The target is a DUF309 domain-containing protein from the Cyanobacteriota/Melainabacteria group, or possibly one domain of it. The binding site is mostly helical and mixes aromatic, aliphatic and charged side chains.

Target sequence: MTATLPSNLQDDFLKGIHEFNAREFFECHETLEHVWQEYRQDDRELIQGIIQISVGYYHLLRKNSVGALKLLKRGLWRVEKFAPIYFDLDLSPFIANVSEDVRTTELIEHPPASELRIPRIGFISPSPHC

The starting design is an 86-residue minibinder: SESEEEYYRRLRREAEALFFRALRILLEEGKELNLINFADLYFKFMKESGGEYPSDNDDDDEDEDLFDAFVNIYFEEMREIRAALR

Structure prediction before any mutation:
Amino acid sequence: MTATLPSNLQDDFLKGIHEFNAREFFECHETLEHVWQEYRQDDRELIQGIIQISVGYYHLLRKNSVGALKLLKRGLWRVEKFAPIYFDLDLSPFIANVSEDVRTTELIEHPPASELRIPRIGFISPSPHC
Amino acid sequence: SESEEEYYRRLRREAEALFFRALRILLEEGKELNLINFADLYFKFMKESGGEYPSDNDDDDEDEDLFDAFVNIYFEEMREIRAALR
């Protein structure tokens, strides 16, 4: 029901989401920046938000927690505008878990990866057949 | 006192200066032009400055607004810069 990316960008978008879910945050941000550059509609703000969260996690795992926190918070602010579902992404659980990681990082300046959710970004689940 | 419009215009100018400083450093060092490297330099600038940038009251709020402006400039400028480097 939400907007759909043009077919020429769908493969790159999916690749970027898979890279995020594989915790390949450097690769994710490169891939999604390409999508962002080519897709010129205002709702690309969601893509920018995901890029900022990806870069936030990249820095967080490299113990740059102050900068990471700024990126995560601002990326969340952008992504929340598109909740619960946009570009076929199920954003609500993603937002909740990134929010928890922000809270953890505010309490533990350099949290080890074991204390972080680092959630996957899910696509819309198909309806149950029964 | 500074109007909201004057405030955001000032932050924009400051963020542009930081952005082009970062760009110059990355080009001189031969590093990739990506958000990760720009953000890393921004954080280093802020750490080195120790609060040298003027801020009357809500330093955390202005610091967040300045970084947001820096990131927005990155997204605006890198499209043109990448085209020029092709």

All structures and changes in binding here come from computation, not experiment. Each trial alters the best design so far, called the parent. Replacements are always in the binder, and the residues they contact are the target's.

## Trial 1

Problem: What happens with Ala39 to Gly in helix 2, plus Glu64 to Lys and Arg79 to Lys in helix 3?

Solution: The design ranks lower. Gly39 loses alanine's faint contact with His59 and Leu71, while both lysines put positive charge near positive target residues, Lys70 and Arg40. Any of these could contribute.

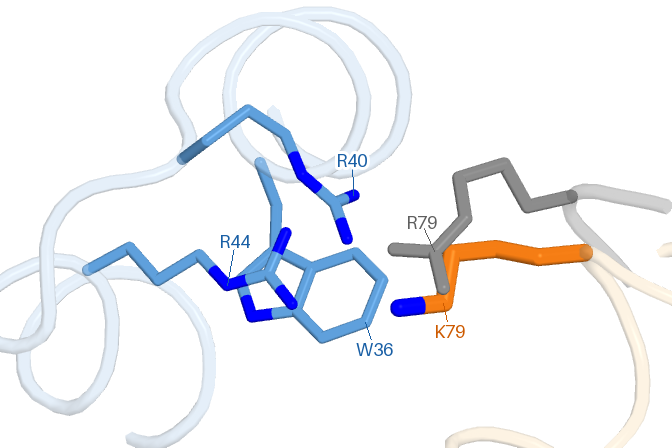
Arg79 to Lys near Trp36, Arg40 and Arg44, with the old side chain gray, the new one orange and target residues blue. Only one of the repeated predictions is pictured each time, with dashes for its possible hydrogen bonds; only those that persist from model to model count as bonds in the text.

## Trial 2

Problem: How do Ile36 to Leu and Phe43 to Leu in helix 2 fare alongside Asp68 to Ile in helix 3?

Solution: Predicted binding is far weaker, and no reliable complex emerges. In the parent, Ile36 nestles against Phe26, His29, Val55 and Tyr58, Phe43 rests on Gly67 and Leu71, and Asp68 forms salt bridges with Arg74 and Arg78. All are disturbed together, so the cause stays open.

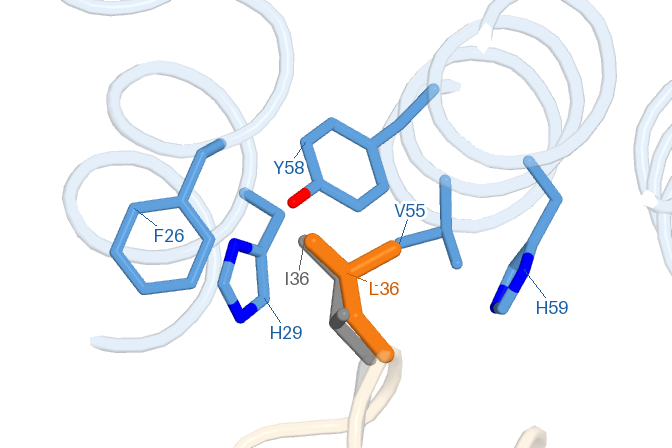
Ile36 to Leu beside Phe26, His29, Val55 and Tyr58.

## Trial 3

Problem: What about Ile36 to Thr, Glu64 to Phe and, also in helix 3, Phe75 to Tyr?

Solution: Predicted affinity falls sharply. The model cannot place the binder with confidence. Positions 36 and 75 each gain a hydroxyl, which may be costly where nonpolar side chains had packed, Phe75 against Trp36, Gln48 and Ile51.

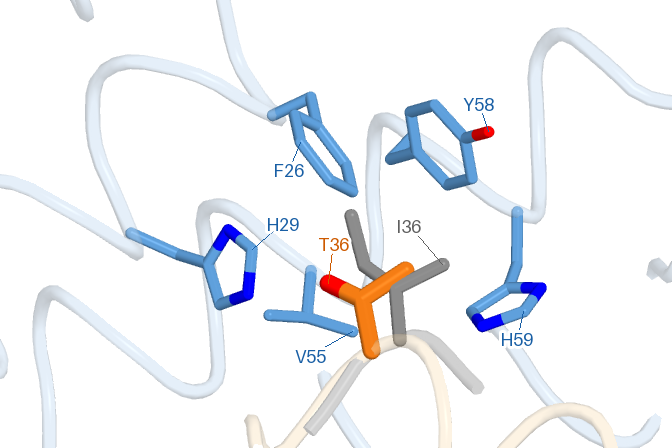
Ile36 to Thr near Phe26, His29, Val55 and Tyr58.

## Trial 4

Problem: How does helix 3 respond to Phe67 to Leu, Tyr74 to His and Phe75 to Leu?

Solution: The trio is expected to hurt. Leu67 keeps the contacts with Lys70 and Leu71. His74 still hydrogen-bonds to Glu33 but no longer packs against it, and Leu75 reaches Glu33 and Gln37 while losing Ile51. The smaller side chains may fill the site less well.

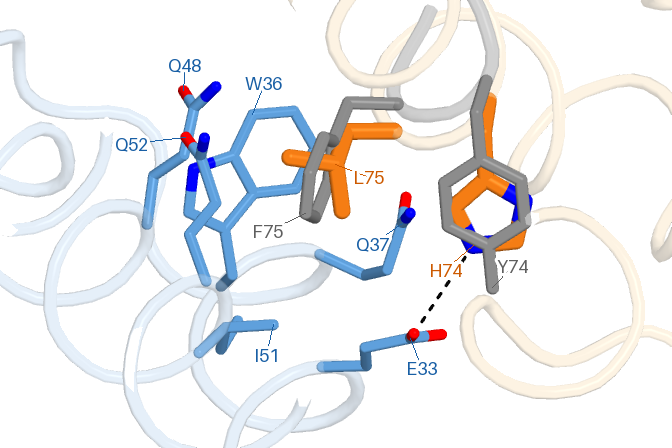
Phe75 to Leu and Tyr74 to His around Glu33, Trp36 and Ile51.

## Trial 5

Problem: What does Arg79 to Pro do on its own?

Solution: Predicted affinity rises, and this design becomes the parent. Arg79 sat near the like charges of Arg40 and Arg44, whereas proline is neutral and lies against Gln37. Less repulsion and new packing probably outweigh proline's usual cost in a helix.

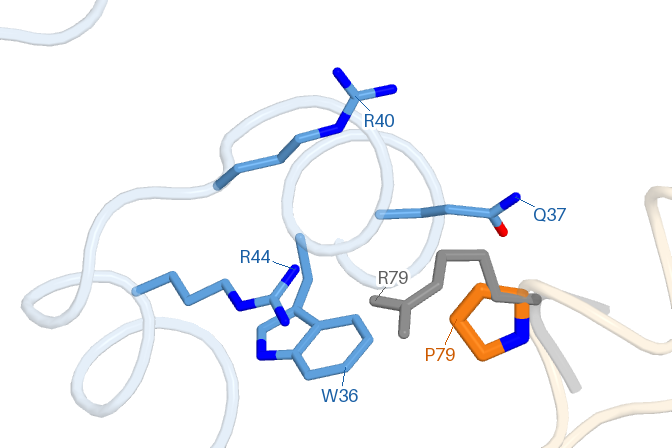
Arg79 to Pro near Gln37, Arg40 and Arg44.

## Trial 6

Problem: What follows from Leu35 to Tyr and Ile36 to Phe in helix 2, together with Tyr74 to Phe?

Solution: The design ranks far lower and has no dependable binding pose. Leu35 and Ile36 both lay against Val55, where aromatic rings may be too bulky. Phe74 also lacks the hydroxyl that bonded to Glu33.

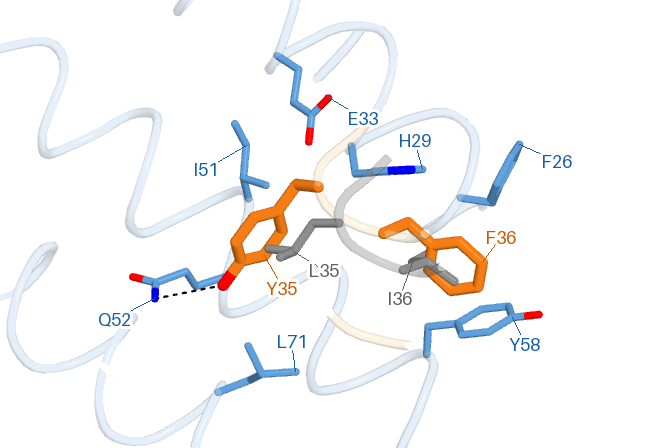
Ile36 to Phe and Leu35 to Tyr near Phe26, His29 and Tyr58.

## Trial 7

Problem: And Tyr74 to Phe alone?

Solution: Predicted binding is weaker. The ring still leans on Glu33, but the hydrogen bond is gone, and a bond gained between the binder's Asn72 and Gln48 does not compensate. The hydroxyl appears to matter.

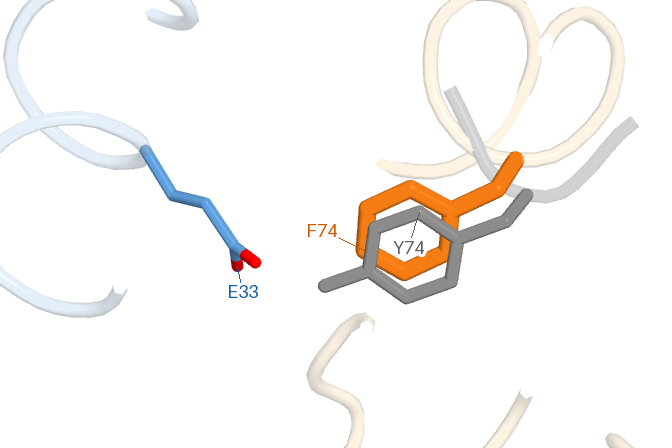
Tyr74 to Phe beside Glu33.

## Trial 8

Problem: What is the effect of Pro79 to Ser?

Solution: Predicted affinity decreases. Serine only grazes Gln37 and Arg40. Since it too is neutral, proline's advantage probably includes the fit of its ring against Gln37.

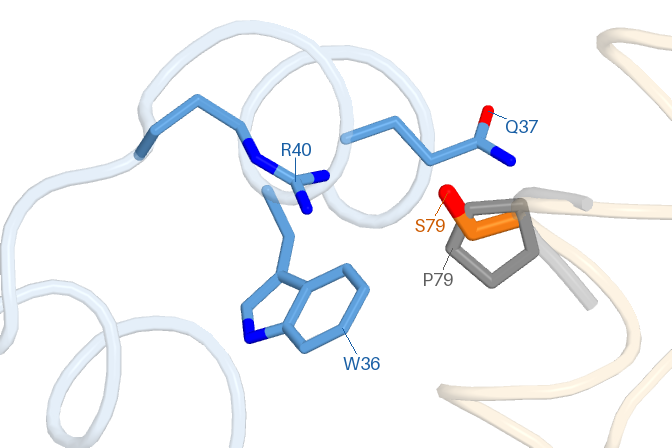
Pro79 to Ser near Gln37 and Arg40.

## Trial 9

Problem: How does Phe67 to Thr compare with the parent?

Solution: It ranks higher and is carried forward. Thr67 keeps Lys70 but gives up Leu71, while the binder's Phe43 gains contact with Leu71 and His59. Removing one ring may let the other settle against the target.

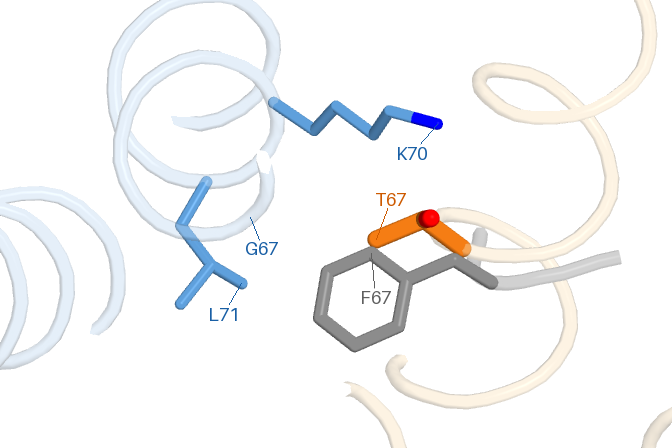
Phe67 to Thr beside Gly67, Lys70 and Leu71.

## Trial 10

Problem: What comes of Phe43 to Tyr?

Solution: This replacement is expected to hurt. Tyrosine hydrogen-bonds to the backbone of Gly67 and touches Val66, but leaves His59 and Leu71. The new bond seems a poor trade for that packing.

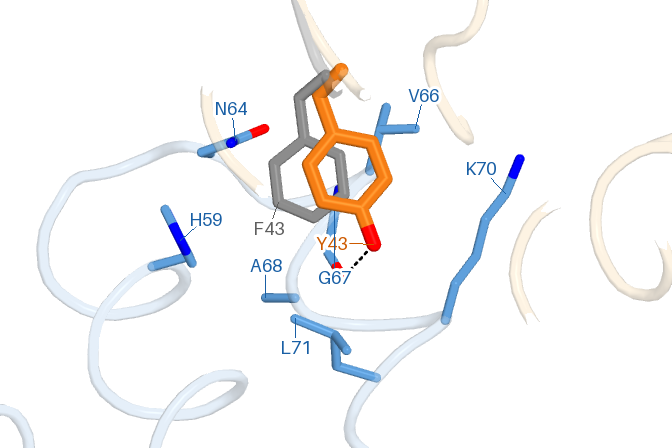
Phe43 to Tyr among His59, Val66, Gly67 and Leu71.

## Trial 11

Problem: What about Tyr42 to His in helix 2, with Asp68 to Asn and Asn72 to Ser in helix 3?

Solution: Predicted affinity increases, and all three enter the parent. Position 42 makes no lasting contact either way. Asn68 stays against Arg74 without the salt bridges to Arg74 and Arg78, and Ser72 only brushes Arg78, where asparagine had hydrogen-bonded. These losses do not explain the gain.

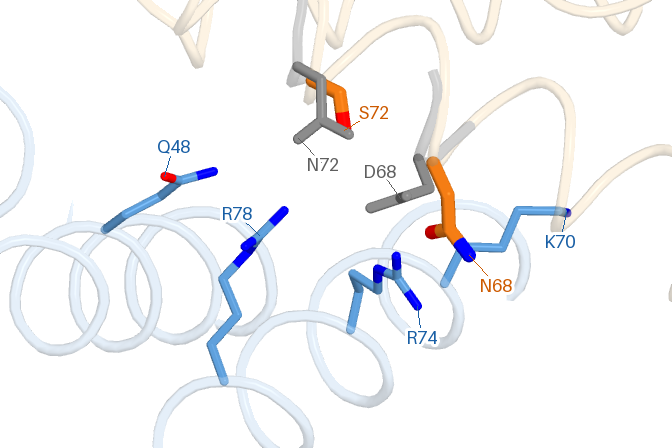
Asp68 to Asn and Asn72 to Ser near Gln48, Arg74 and Arg78.

## Trial 12

Problem: Where do Ile36 to Val and, in helix 3, Asp63 to Phe and Asn68 to Gln lead?

Solution: Predicted binding is much weaker. Yet Val36 keeps isoleucine's neighbors, Phe63 lies against Val66 and Lys70, and Gln68 adds a hydrogen bond to Arg74. The contacts leave the drop unexplained: more of them need not mean a better design.

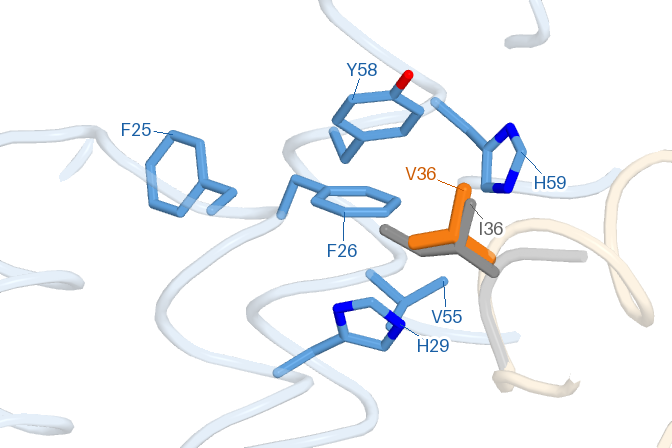
Ile36 to Val among Phe26, His29, Val55 and Tyr58.

## Trial 13

Problem: What does Asn34 to Leu do in the loop before helix 2?

Solution: Predicted affinity falls steeply, and the binder's placement becomes uncertain. Asn34 had rested on His29. Asparagine often caps the start of a helix, so leucine may unsettle the segment carrying Leu35 and Ile36.

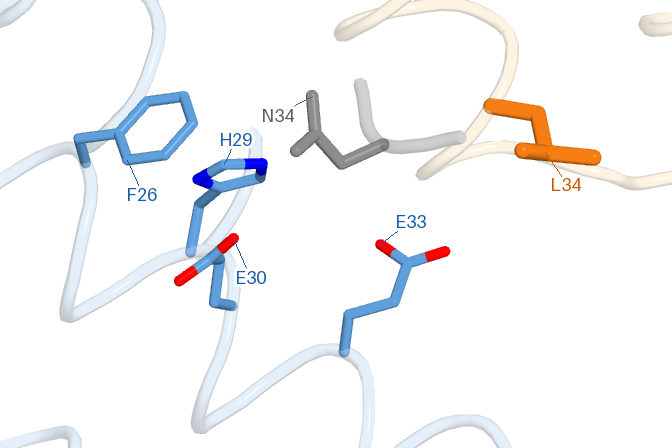
Asn34 to Leu near Phe26, His29 and Glu30.

## Trial 14

Problem: How does Leu41 to Val in helix 2 fare?

Solution: Predicted binding is about the same, and the parent stays. Neither side chain touches the target consistently, which probably explains the indifference.

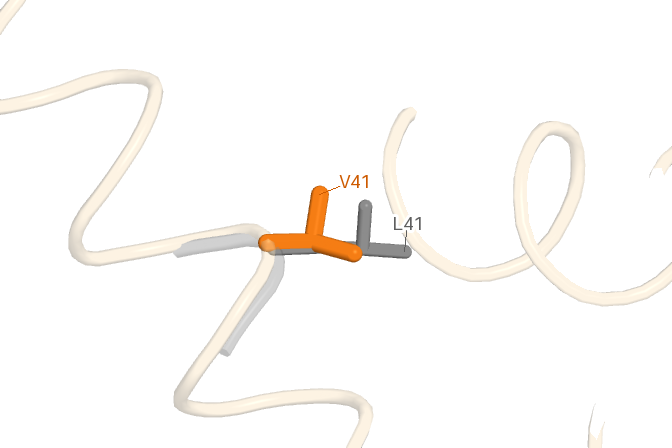
Leu41 to Val, with no target residue close enough to draw.

## Trial 15

Problem: What happens with Ala39 to Leu, Glu64 to Ile and Phe75 to Met?

Solution: The combination is expected to help and becomes the parent. Leu39 packs against Val55 and Leu71, which alanine hardly reached. Ile64 trades a salt bridge with Lys73 for packing along Lys70, Lys73 and Arg74, and the binder's Asp65 now pairs with Arg74. Met75 keeps Trp36 and Ile51, exchanging Gln48 for Glu33. Fuller nonpolar packing is a plausible cause, though no single replacement can be credited.

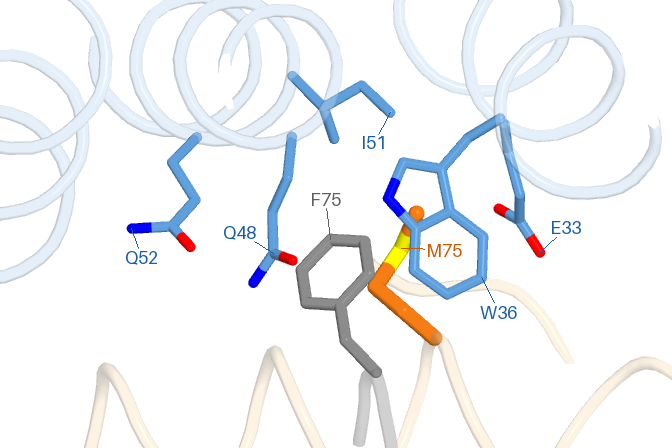
Phe75 to Met among Glu33, Trp36, Gln48 and Ile51.

## Trial 16

Problem: What about Leu39 to Ile, Asp40 to Ser next to it, and Met75 to His?

Solution: The design ranks far lower, with no trustworthy model of the complex. Asp40 scarcely touched His59, so suspicion falls more on isoleucine's different branching beside Val55 and Leu71, or on polar histidine beside Trp36 and Ile51.

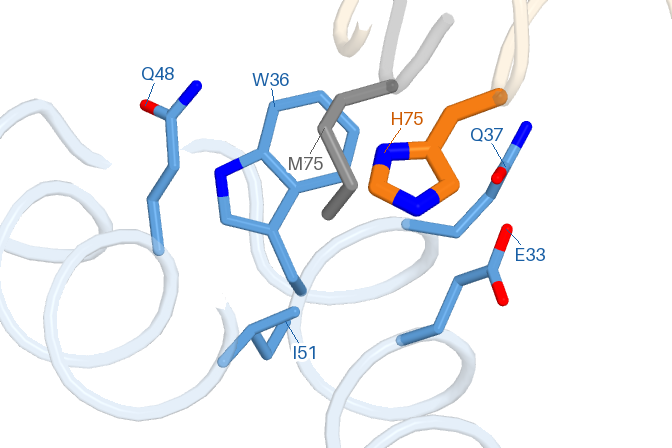
Met75 to His near Glu33, Trp36 and Ile51.

## Trial 17

Problem: What follows from Leu39 to His, Phe43 to Trp and Asn68 to Glu?

Solution: Predicted affinity decreases greatly, and no convincing pose is found. Histidine brings polarity and tryptophan brings bulk to positions that packed against Leu71. Glutamate replaces an asparagine that hydrogen-bonds to Gln52 and Arg78 in the parent. Their separate effects are unknown.

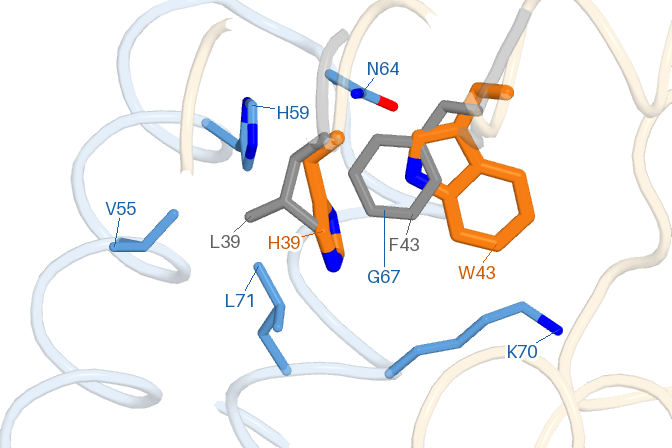
Phe43 to Trp and Leu39 to His near Val55, His59 and Leu71.

## What the target wants

The best design comes from trial 15 and ranks far higher than the start, with a confidently predicted interface: SESEEEYYRRLRREAEALFFRALRILLEEGKELNLINFLDLHFKFMKESGGEYPSDNDDDDEDIDLTNAFVSIYMEEMPEIRAALR

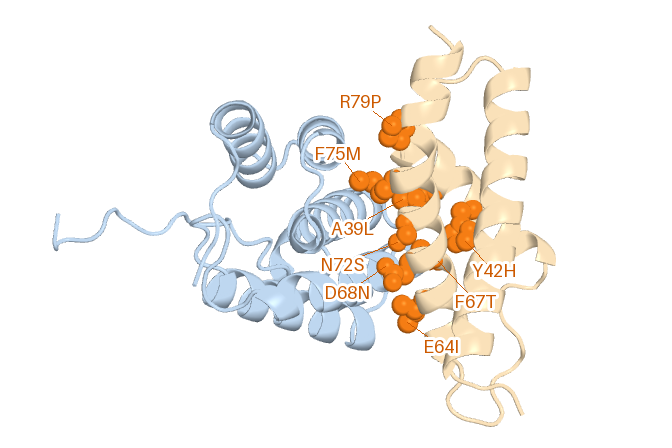
The final complex, with the target pale blue, the binder pale orange and side chains that differ from the start as orange spheres.

The predictions favor a nonpolar face on helix 2, preceded by Asn34. The binder's Leu35, Ile36 and Leu39 gather around Val55, with Ile36 also reaching Phe26 and Tyr58, while Phe43 covers His59, Gly67 and Leu71.

On helix 3 they favor a mixture: small Thr67 by Lys70, Tyr74 with its hydroxyl on Glu33, and neutral Pro79 against Gln37. Nonpolar Ile64 along Lys70, Lys73 and Arg74, and Met75 against Trp36 and Ile51, are supported only as part of a group. So are polar, uncharged Asn68 and Ser72, which hydrogen-bond to Arg78 in the final model. The binder's Asp65 and Arg82 add salt bridges to Arg74 and Glu33.

The predictions argue against leucine at binder position 34, tyrosine at 43, phenylalanine at 74, and arginine or serine at 79. Every design that replaced Ile36 ranks far lower, though always with other replacements present, so leaving it in place is the cautious choice.